Client: The serine of an Asp-Ser-Leu motif marks our site on a carrier domain-containing protein from Actinomycetes.

The target: MGTTTDPRSRIAALVSEATGGEVSAVDVLGGGSLMALGVDSLGLLRLVDALELEYGVEVELTAPGQRLDTVDDLVAIVARG

The starting antibody Fv: VH: QVQLQESGPGLVKPSETLSLTCTVSGFSRGLIIWHWVRQAPGKGLEWLGVIIYIDDAHYNTPFTSRLTISVDTSKNQFSLKLSSVTAADTAVYYCARQSQGTFDHWGQGTLVTVSS VL: EIVLTQSPDFQSVTPKEKVTITCRASQSVDIWFHWYQQKPDQSPKLLIKHTSESASGIPSRFSGSGSGTDFTLTINSLEAEDAATYYCQQSESVFLTFGQGTKLEIK

A model of the two together, with the target as the first chain:
């Protein structure tokens, strides 16, 4: 049922790119807090823009239970859109 | 759907602190990327700063020593405090949401006058 | 700081004319370049995002173009309701900047 292109892996790469590579995609894939991994405000701003551009969605916290804490939170937001 | 409304005193004395609140309505569980922008009478738009998520604020360079932006998620509000004001801080103050690099939602603006 | 310089500062124009407003950035901003319209006593309104993409509900007479550092807003057949001040804005940096504004008056 999963995709042949793993959206989780792609989003982890986008997180890493948003930080200029200072946070590795491997660490993001571990599922921990993005802020604890070192994603700062600039990184988060660029990540939101990158996700919206790549997936054609608006990133908003519009549903109960949604968070921007982990890569899986990002997958869920993108999948909604 | 998202709506923003600025509130606060319209008159502030020189050397005191200007304090404003932006109330967010519509629906959003949190405040992700929110900005303050001002416009002095007859002048252009001036970006003041942004707060990202709940506690990560960045300020335009001239304001780094005087400006604080903060958020209260329990009230869906974010706020601006600008200390040591002068007549040069007289302006209409807007709060705005960033989406895809743009300000697609703005408050109606509130005039704050710094009287000498 | 990325400085945006608009031209002209002010223009008096006749309805149905084509109007062009330019904005130059002090360094490349890629596609992260946007235009706003502001009418007296109103909040700014997004017109064009990402250089050339019309915002929702914007009349087709408004178009944007450009690349890198040089950007243009075009109003192809000006209408009286287009009397406003127009601002360019970049979001390539977390430190956002606006152009100084271009005021259009309609005769």
């Amino acid at each position: 049922m999963g995709t042949t292109t793993d959206p989780r892996s792609r989003i982890a790469a986008l997180v890493s790119e948003a930080t200029g590579g200072e946070v590795s995609a491997v660490d993001v894939l571990g599922g921990g807090s993005l802020m604890a991994l070192g994603v700062d405000s600039l990184g988060l701003l660029r990540l939101v823009d990158a996700l919206e551009l790549e997936y054609g969605v608006e990133v908003e916290l519009t549903a109960p239970g949604q968070r921007l804490d982990t890569v899986d939170d990002l997958v869920a937001i993108v999948a909604r859109g | 759907q998202v709506q923003l409304q600025e509130s606060g005193p319209g008159l502030v004395k020189p050397s005191e602190t200007l304090s404003l609140t932006c109330t967010v309505s519509g629906f959003s569980r949190g405040l992700i990327i929110w900005h303050w922008v001002r416009q002095a009478p007859g002048k252009g738009l001036e970006w003041l700063g942004v707060i990202i998520y709940i506690d990560d604020a960045h300020y335009n360079t001239p304001f780094t020593s005087r400006l604080t932006i903060s958020v209260d998620t329990s009230k869906n509000q974010f706020s601006l405090k600008l200390s040591s004001v002068t007549a040069a801080d007289t302006a209409v103050y807007y709060c705005a949401r960033q989406s895809q690099g743009t300000f697609d939602h703005w408050g109606q603006g509130t005039l704050v006058t710094v009287s000498s | 700081e990325i400085v945006l310089t608009q031209s002209p500062d002010f223009q008096s124009v006749t309805p149905k004319e084509k109007v062009t407003i330019t904005c130059r950035a002090s360094q490349s901003v890629d596609i992260w370049f946007h235009w706003y319209q502001q009418k007296p006593d109103q909040s700014p309104k997004l017109l064009i995002k990402h250089t050339s993409e019309s915002a929702s509900g914007i009349p087709s007479r408004f178009s944007g173009s450009g690349s890198g550092t040089d950007f243009t807003l075009t109003i192809n057949s000006l209408e009286a309701e287009d009397a406003a001040t127009y601002y360019c804005q970049q979001s390539e940096s977390v430190f956002l900047t606006f152009g100084q504004g271009t005021k259009l008056e309609i005769k």

Consultant: Every structure and outcome here is computed, not measured. H: and L: mark the binder's heavy and light chains, each numbered sequentially; target residues have no prefix.

Client: Round one, in CDR-H2, pairs H:Tyr53 to Asn with H:Asp56 to Asn. The tyrosine grazes Leu44 and Leu68; the aspartate hydrogen-bonds to Ser41.

Consultant: Predicted affinity rises sharply, making this the current lead. H:Asn53 nestles against Arg67 and bonds to Leu68's backbone, H:Asn56 keeps the Ser41 bond, and H:Gly30 gains a backbone-to-backbone bond with Leu61. The target loop probably seats better, though neither swap can claim sole credit.

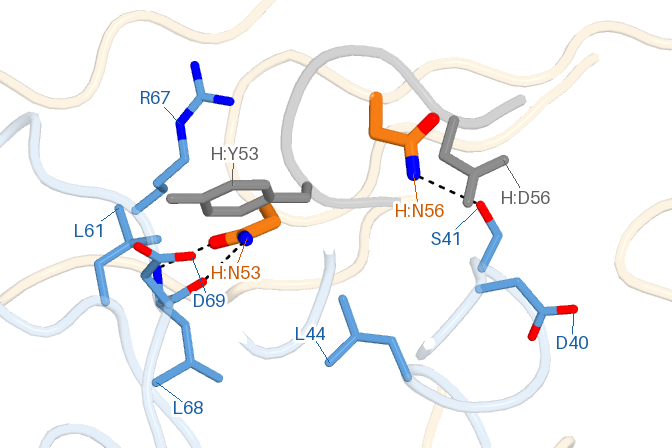
H:Tyr53 to Asn and H:Asp56 to Asn near Ser41, Arg67 and Leu68, with old side chains gray, new ones orange and target residues blue. The close-ups each come from a single predicted structure, whose polar contacts are dashed; the discussion ignores those that don't recur across predictions.

Client: What about H:Leu31 to Phe, in CDR-H1? The leucine brushes Val59 and Leu61.

Consultant: Predicted affinity falls. The ring only skims Val59 and Glu60, and H:Ile54 loses Arg67, suggesting added bulk without better fit.

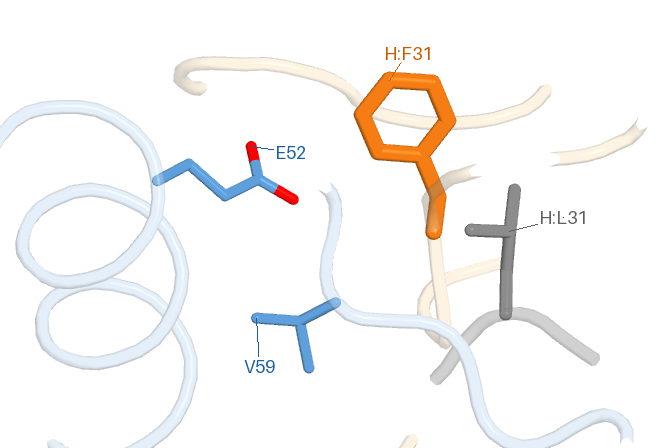
H:Leu31 to Phe near Glu52 and Val59.

Client: And H:Gly30 to Leu with H:Ile33 to Thr? The glycine bonds to Leu61; the isoleucine rests on Leu45 and Val48.

Consultant: The pair is predicted to be deleterious. H:Leu30 keeps the bond and leans on Leu61, but H:Thr33 loses Val48. Thinner hydrophobic cover on the helix may contribute.

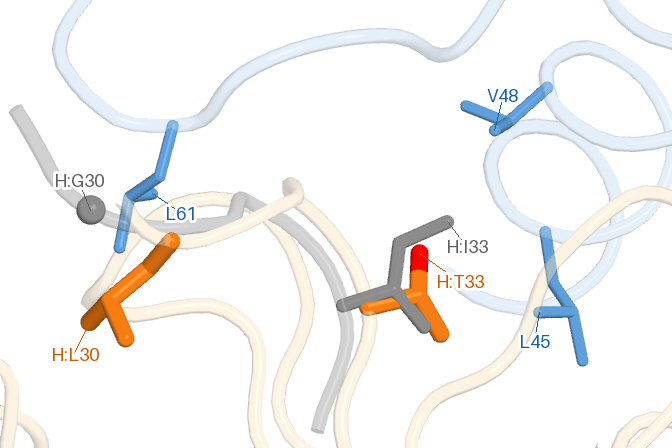
H:Gly30 to Leu and H:Ile33 to Thr near Leu45, Val48 and Leu61.

Client: In CDR-H3, H:Ser99 to Phe? The serine hardly reaches Asp49 and Glu52.

Consultant: Predicted affinity is higher, and the swap joins the current lead. The ring lies against Glu52 and Glu58, probably covering their carbon stems, while H:Gln98 gains a hydrogen bond to Asp49.

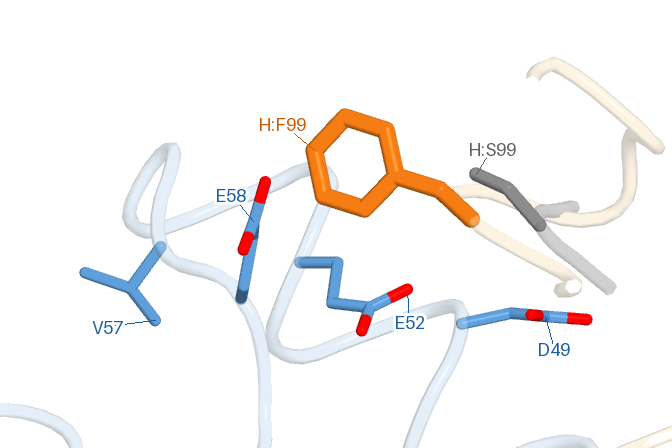
H:Ser99 to Phe near Glu52 and Glu58.

Client: Next, H:Ile32 to Ser with L:Thr51 to Val. The isoleucine contacts Val59, Glu60, Leu61 and Leu68; the CDR-L2 threonine has no lasting target partner.

Consultant: Predicted affinity falls steeply. H:Ser32 merely brushes Val59 and Glu60, and L:Val51 stays unengaged. Lost hydrophobic contact seems the likelier cause, though the swaps come together.

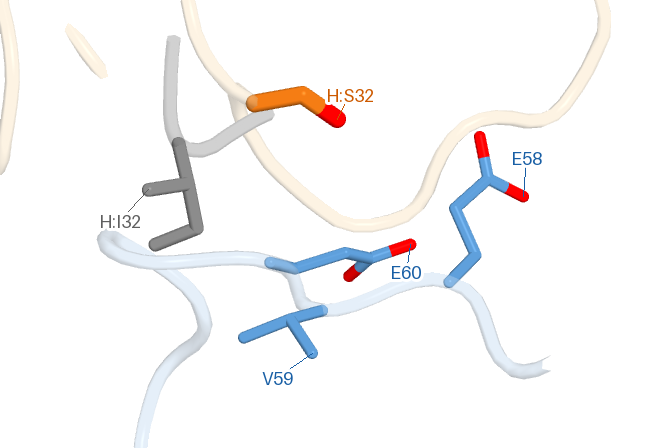
H:Ile32 to Ser near Val59 and Glu60.

Client: How does H:Gly30 to Gln fare, at that backbone bond with Leu61?

Consultant: Predicted affinity is lower. The bond survives, but neighbouring H:Arg29 loses its hydrogen bonds to Glu60 and Thr62. Glycine may permit a loop shape that larger residues disturb.

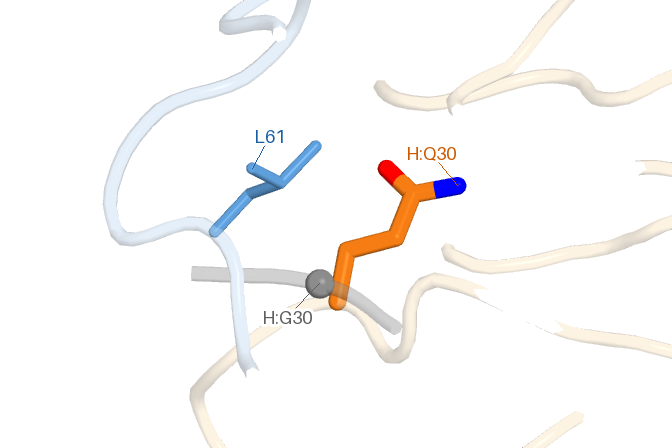
H:Gly30 to Gln near Leu61.

Client: And H:Gly101 to Ala? This CDR-H3 glycine bonds to Asp49 through its backbone.

Consultant: That is predicted to be beneficial, and it enters the current lead. Alanine keeps the bond and adds close contact with Asp49. Its methyl plausibly fills a small gap, outweighing the loss of H:Gln98's bond there.

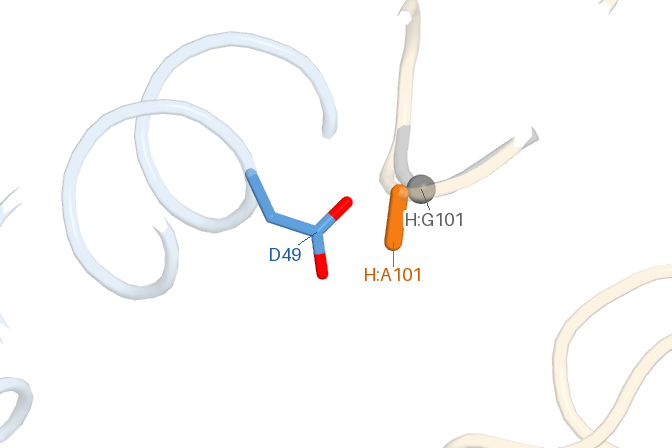
H:Gly101 to Ala near Asp49.

Client: What of H:Ile32 to Arg? The isoleucine now sits among Val59, Leu61 and Leu68.

Consultant: Predicted affinity is far lower. Arginine only grazes Val59 and Glu60, and H:Arg29 loses its loop bonds. Despite the acids nearby, this hydrophobic patch appears to suit a charge poorly.

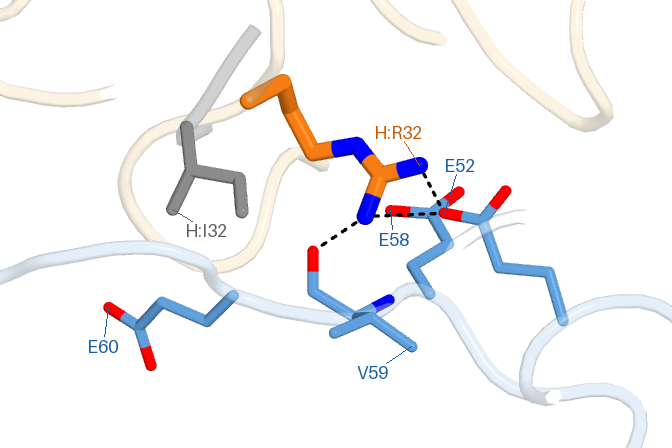
H:Ile32 to Arg near Glu58, Val59 and Glu60.

Client: This round combines H:Ile54 to Pro and L:Trp32 to Arg. The isoleucine meets Leu61, Gly65, Gln66 and Arg67; the CDR-L1 tryptophan covers Arg46 and Asp49.

Consultant: Predicted affinity falls a long way. The binder shifts, H:Pro54 has no stable contact, and L:Arg32 sits beside Arg46. Lost loop contact and charge repulsion could both contribute.

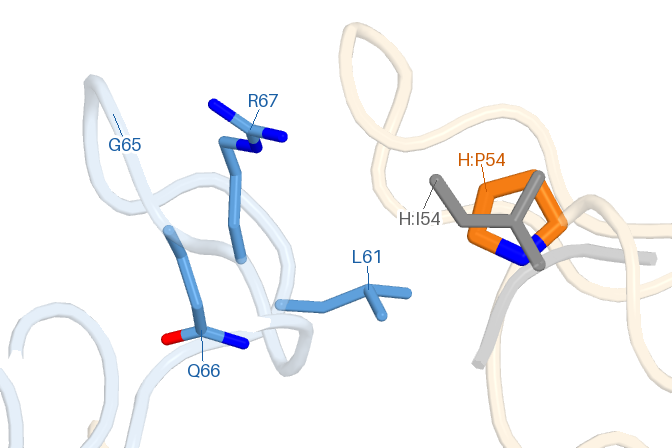
H:Ile54 to Pro near Leu61, Gln66 and Arg67.

Client: How about H:Ser28 to Tyr with H:Arg97 to Tyr? The serine skims Glu60; the CDR-H3 arginine forms a salt bridge with Glu58.

Consultant: Together they are predicted to be strongly deleterious. H:Tyr28 scarcely reaches Leu61, and H:Tyr97 disengages. The missing salt bridge is a likely factor, though it isn't isolated.

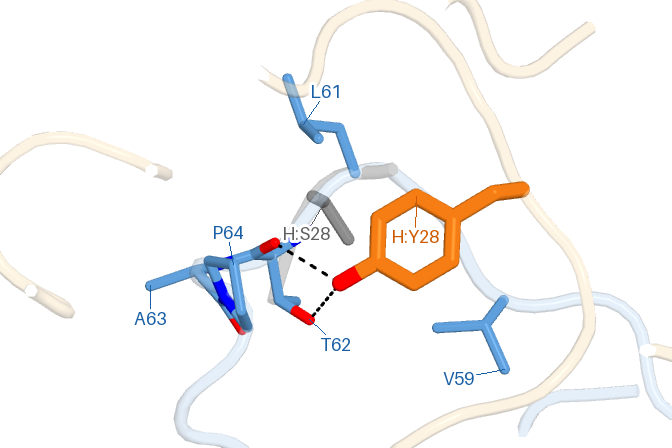
H:Ser28 to Tyr near Leu61 and Thr62.

Client: And L:Trp32 to Arg alone, replacing the ring over Arg46 and Asp49?

Consultant: Predicted affinity is lower. Arginine gives up Asp49 and lies against Arg46, where like charges presumably repel. The drop is milder than with H:Pro54 alongside, suggesting the proline carries its own cost.

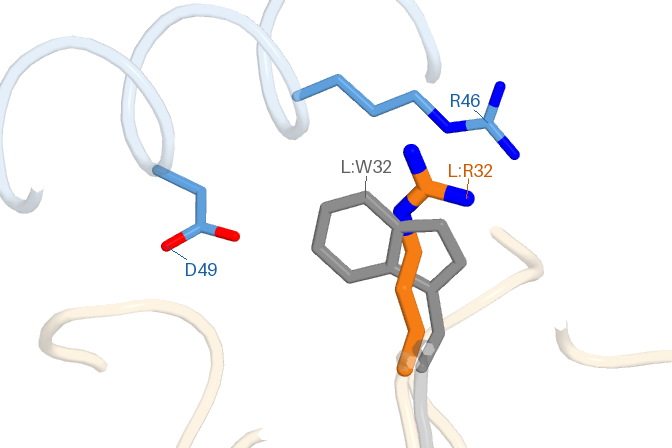
L:Trp32 to Arg near Arg46 and Asp49.

Client: Now H:Arg29 to Asn with H:Ile32 to Lys. The arginine bonds to Glu60 and Thr62 and touches Leu61, close to Arg80; the isoleucine covers its hydrophobic patch.

Consultant: There is a large fall in predicted affinity. H:Asn29 lets go, and H:Lys32 trades the patch for a hydrogen bond to Val59's backbone, probably poor compensation for both losses.

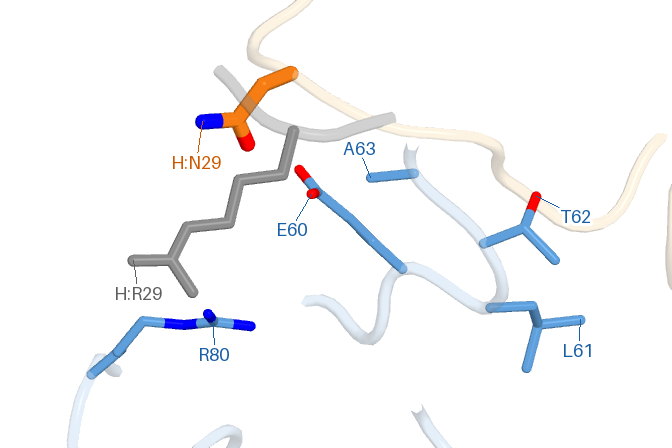
H:Arg29 to Asn near Glu60, Thr62 and Arg80.

Client: In CDR-H2, H:Ile52 to Tyr? The isoleucine presses against Leu44 and Leu45.

Consultant: Predicted affinity is much lower. Tyrosine keeps both leucines and bonds to Ser41, but H:Asn56 loses its own Ser41 bond and H:Ile54 loses Arg67. The ring may crowd its neighbours.

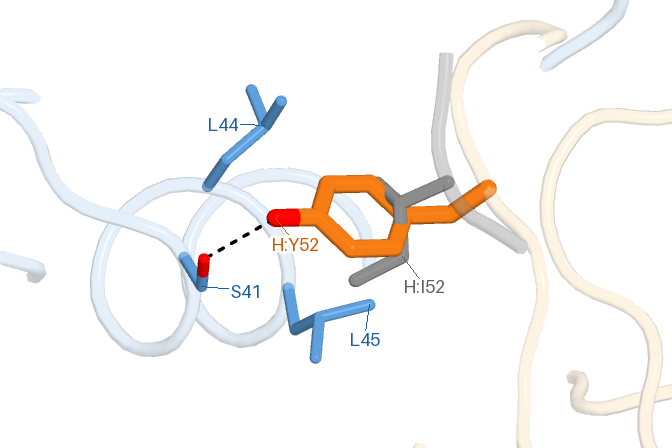
H:Ile52 to Tyr near Ser41, Leu44 and Leu45.

Client: What about H:Ile54 to Val, where isoleucine spans Leu61 and Gly65 through Arg67?

Consultant: Predicted affinity falls. One carbon smaller, valine only brushes Leu61, Gln66 and Arg67, so reach seems to matter here.

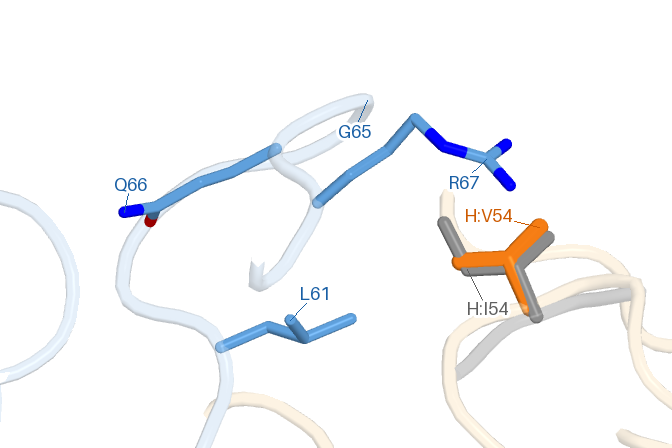
H:Ile54 to Val near Leu61, Gln66 and Arg67.

Client: And H:Arg29 to Thr? The arginine holds Glu60 through Thr62, but sits near positive Arg80.

Consultant: It is predicted to be deleterious. Threonine touches that stretch only lightly. The lost hydrogen bonds apparently outweigh any relief from repulsion.

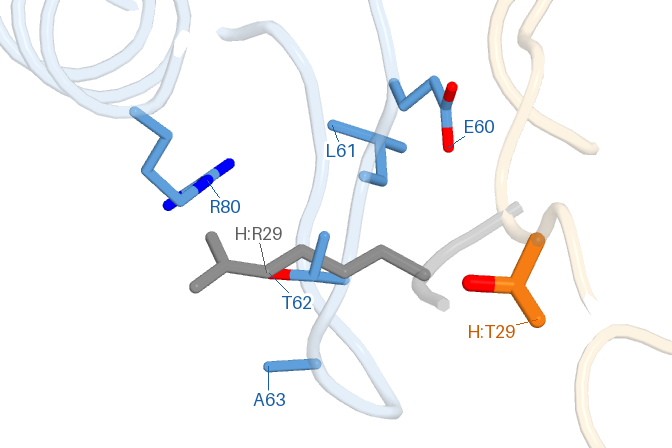
H:Arg29 to Thr near Glu60, Thr62 and Arg80.

Client: Then H:Phe27 to His with L:Ser93 to Ile? The phenylalanine grazes Glu60, and the CDR-L3 serine grazes Leu42.

Consultant: Predicted affinity falls sharply. Both replacements remain marginal, with L:Ile93 also brushing Arg46. Some contacts with the target loop slip elsewhere, but that hardly explains so large a drop.

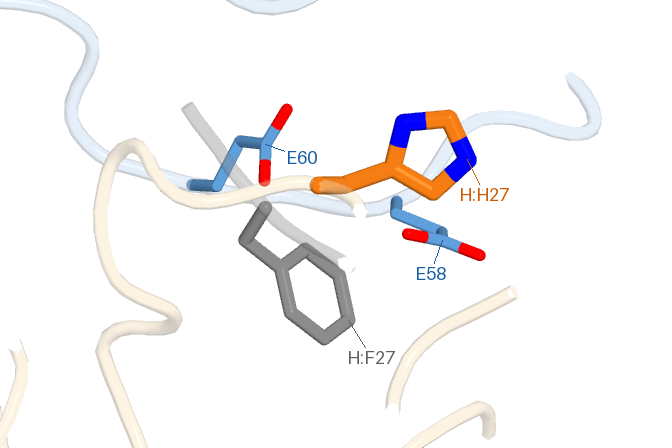
H:Phe27 to His near Glu58 and Glu60.

Client: How does H:Ser28 to Leu do, given the serine's faint contact with Glu60?

Consultant: Predicted affinity is lower. Leucine finds no lasting partner, and H:Arg29 loses its Glu60 bond, as it does in the round with H:Tyr28. Bulk here may unsettle CDR-H1.

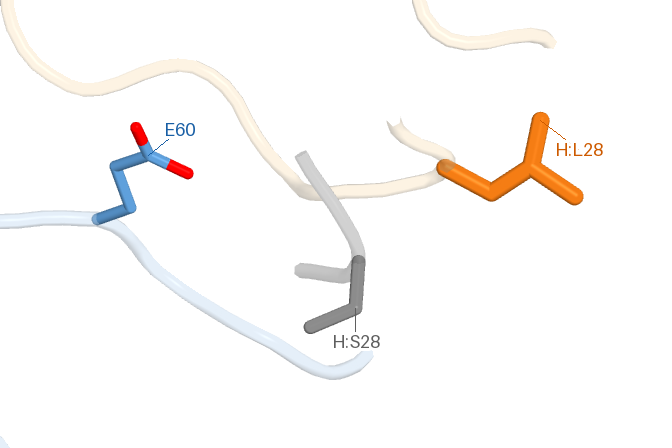
H:Ser28 to Leu near Glu60.

Client: And L:Trp32 to Pro, at the contact with Arg46 and Asp49?

Consultant: The swap is predicted to be deleterious. Proline holds neither residue, and Arg46 loses its bonds to L:Ser91 and L:Glu92, including a salt bridge. The broad tryptophan ring may help position Arg46.

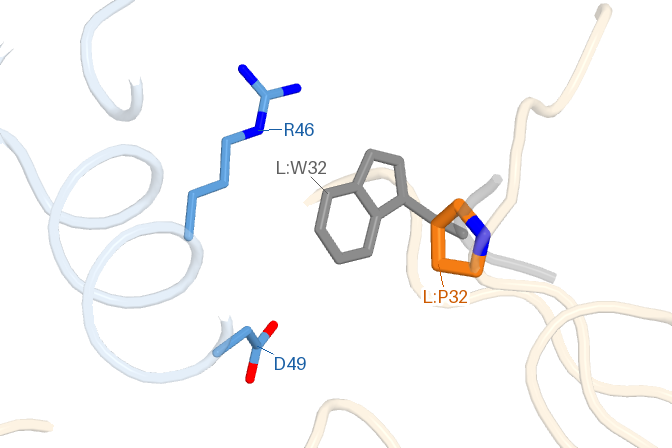
L:Trp32 to Pro near Arg46 and Asp49.

Client: Which design comes out best?

Consultant: The one carrying H:Tyr53 to Asn, H:Asp56 to Asn, H:Ser99 to Phe and H:Gly101 to Ala. Its predicted affinity is far higher than the start's, and its interface is modelled with confidence.

Its sequence: VH: QVQLQESGPGLVKPSETLSLTCTVSGFSRGLIIWHWVRQAPGKGLEWLGVIINIDNAHYNTPFTSRLTISVDTSKNQFSLKLSSVTAADTAVYYCARQFQATFDHWGQGTLVTVSS VL: EIVLTQSPDFQSVTPKEKVTITCRASQSVDIWFHWYQQKPDQSPKLLIKHTSESASGIPSRFSGSGSGTDFTLTINSLEAEDAATYYCQQSESVFLTFGQGTKLEIK

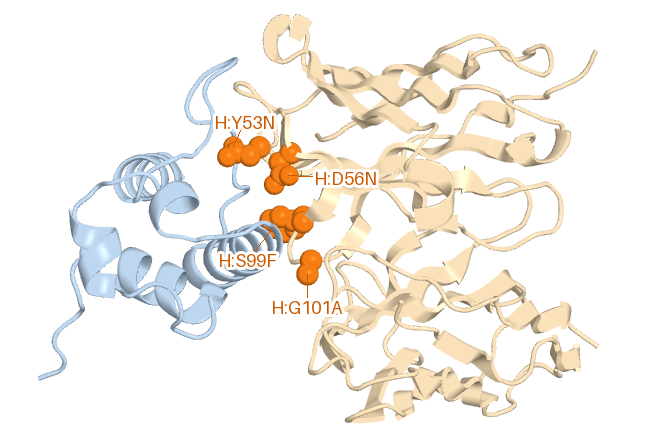
The final complex, target pale blue and binder pale orange, with side chains that differ from the start as orange spheres.

Client: So what does this target want from a binder?

Consultant: The predictions favor an aliphatic core: H:Ile32 against Val59, Leu61 and Leu68, H:Ile54 along the loop, and H:Ile33 and H:Ile52 over the helix at Leu44, Leu45 and Val48. Around it they favor hydrogen bonds, from H:Arg29, H:Gly30 and H:Asn53 to the loop's backbone and from H:Asn56 and H:His58 to Ser41.

On the charged side, they favor H:Arg97 pairing with Glu58, an aromatic H:Phe99 across Glu52 and Glu58, a small H:Ala101 at Asp49, and L:Trp32 with acidic L:Glu92 around Arg46. They argue against polar or charged replacements for H:Ile32, shortening H:Ile54 or H:Arg29, a positive charge facing Arg46, and extra bulk at H:Ser28, H:Gly30, H:Leu31 or H:Ile52.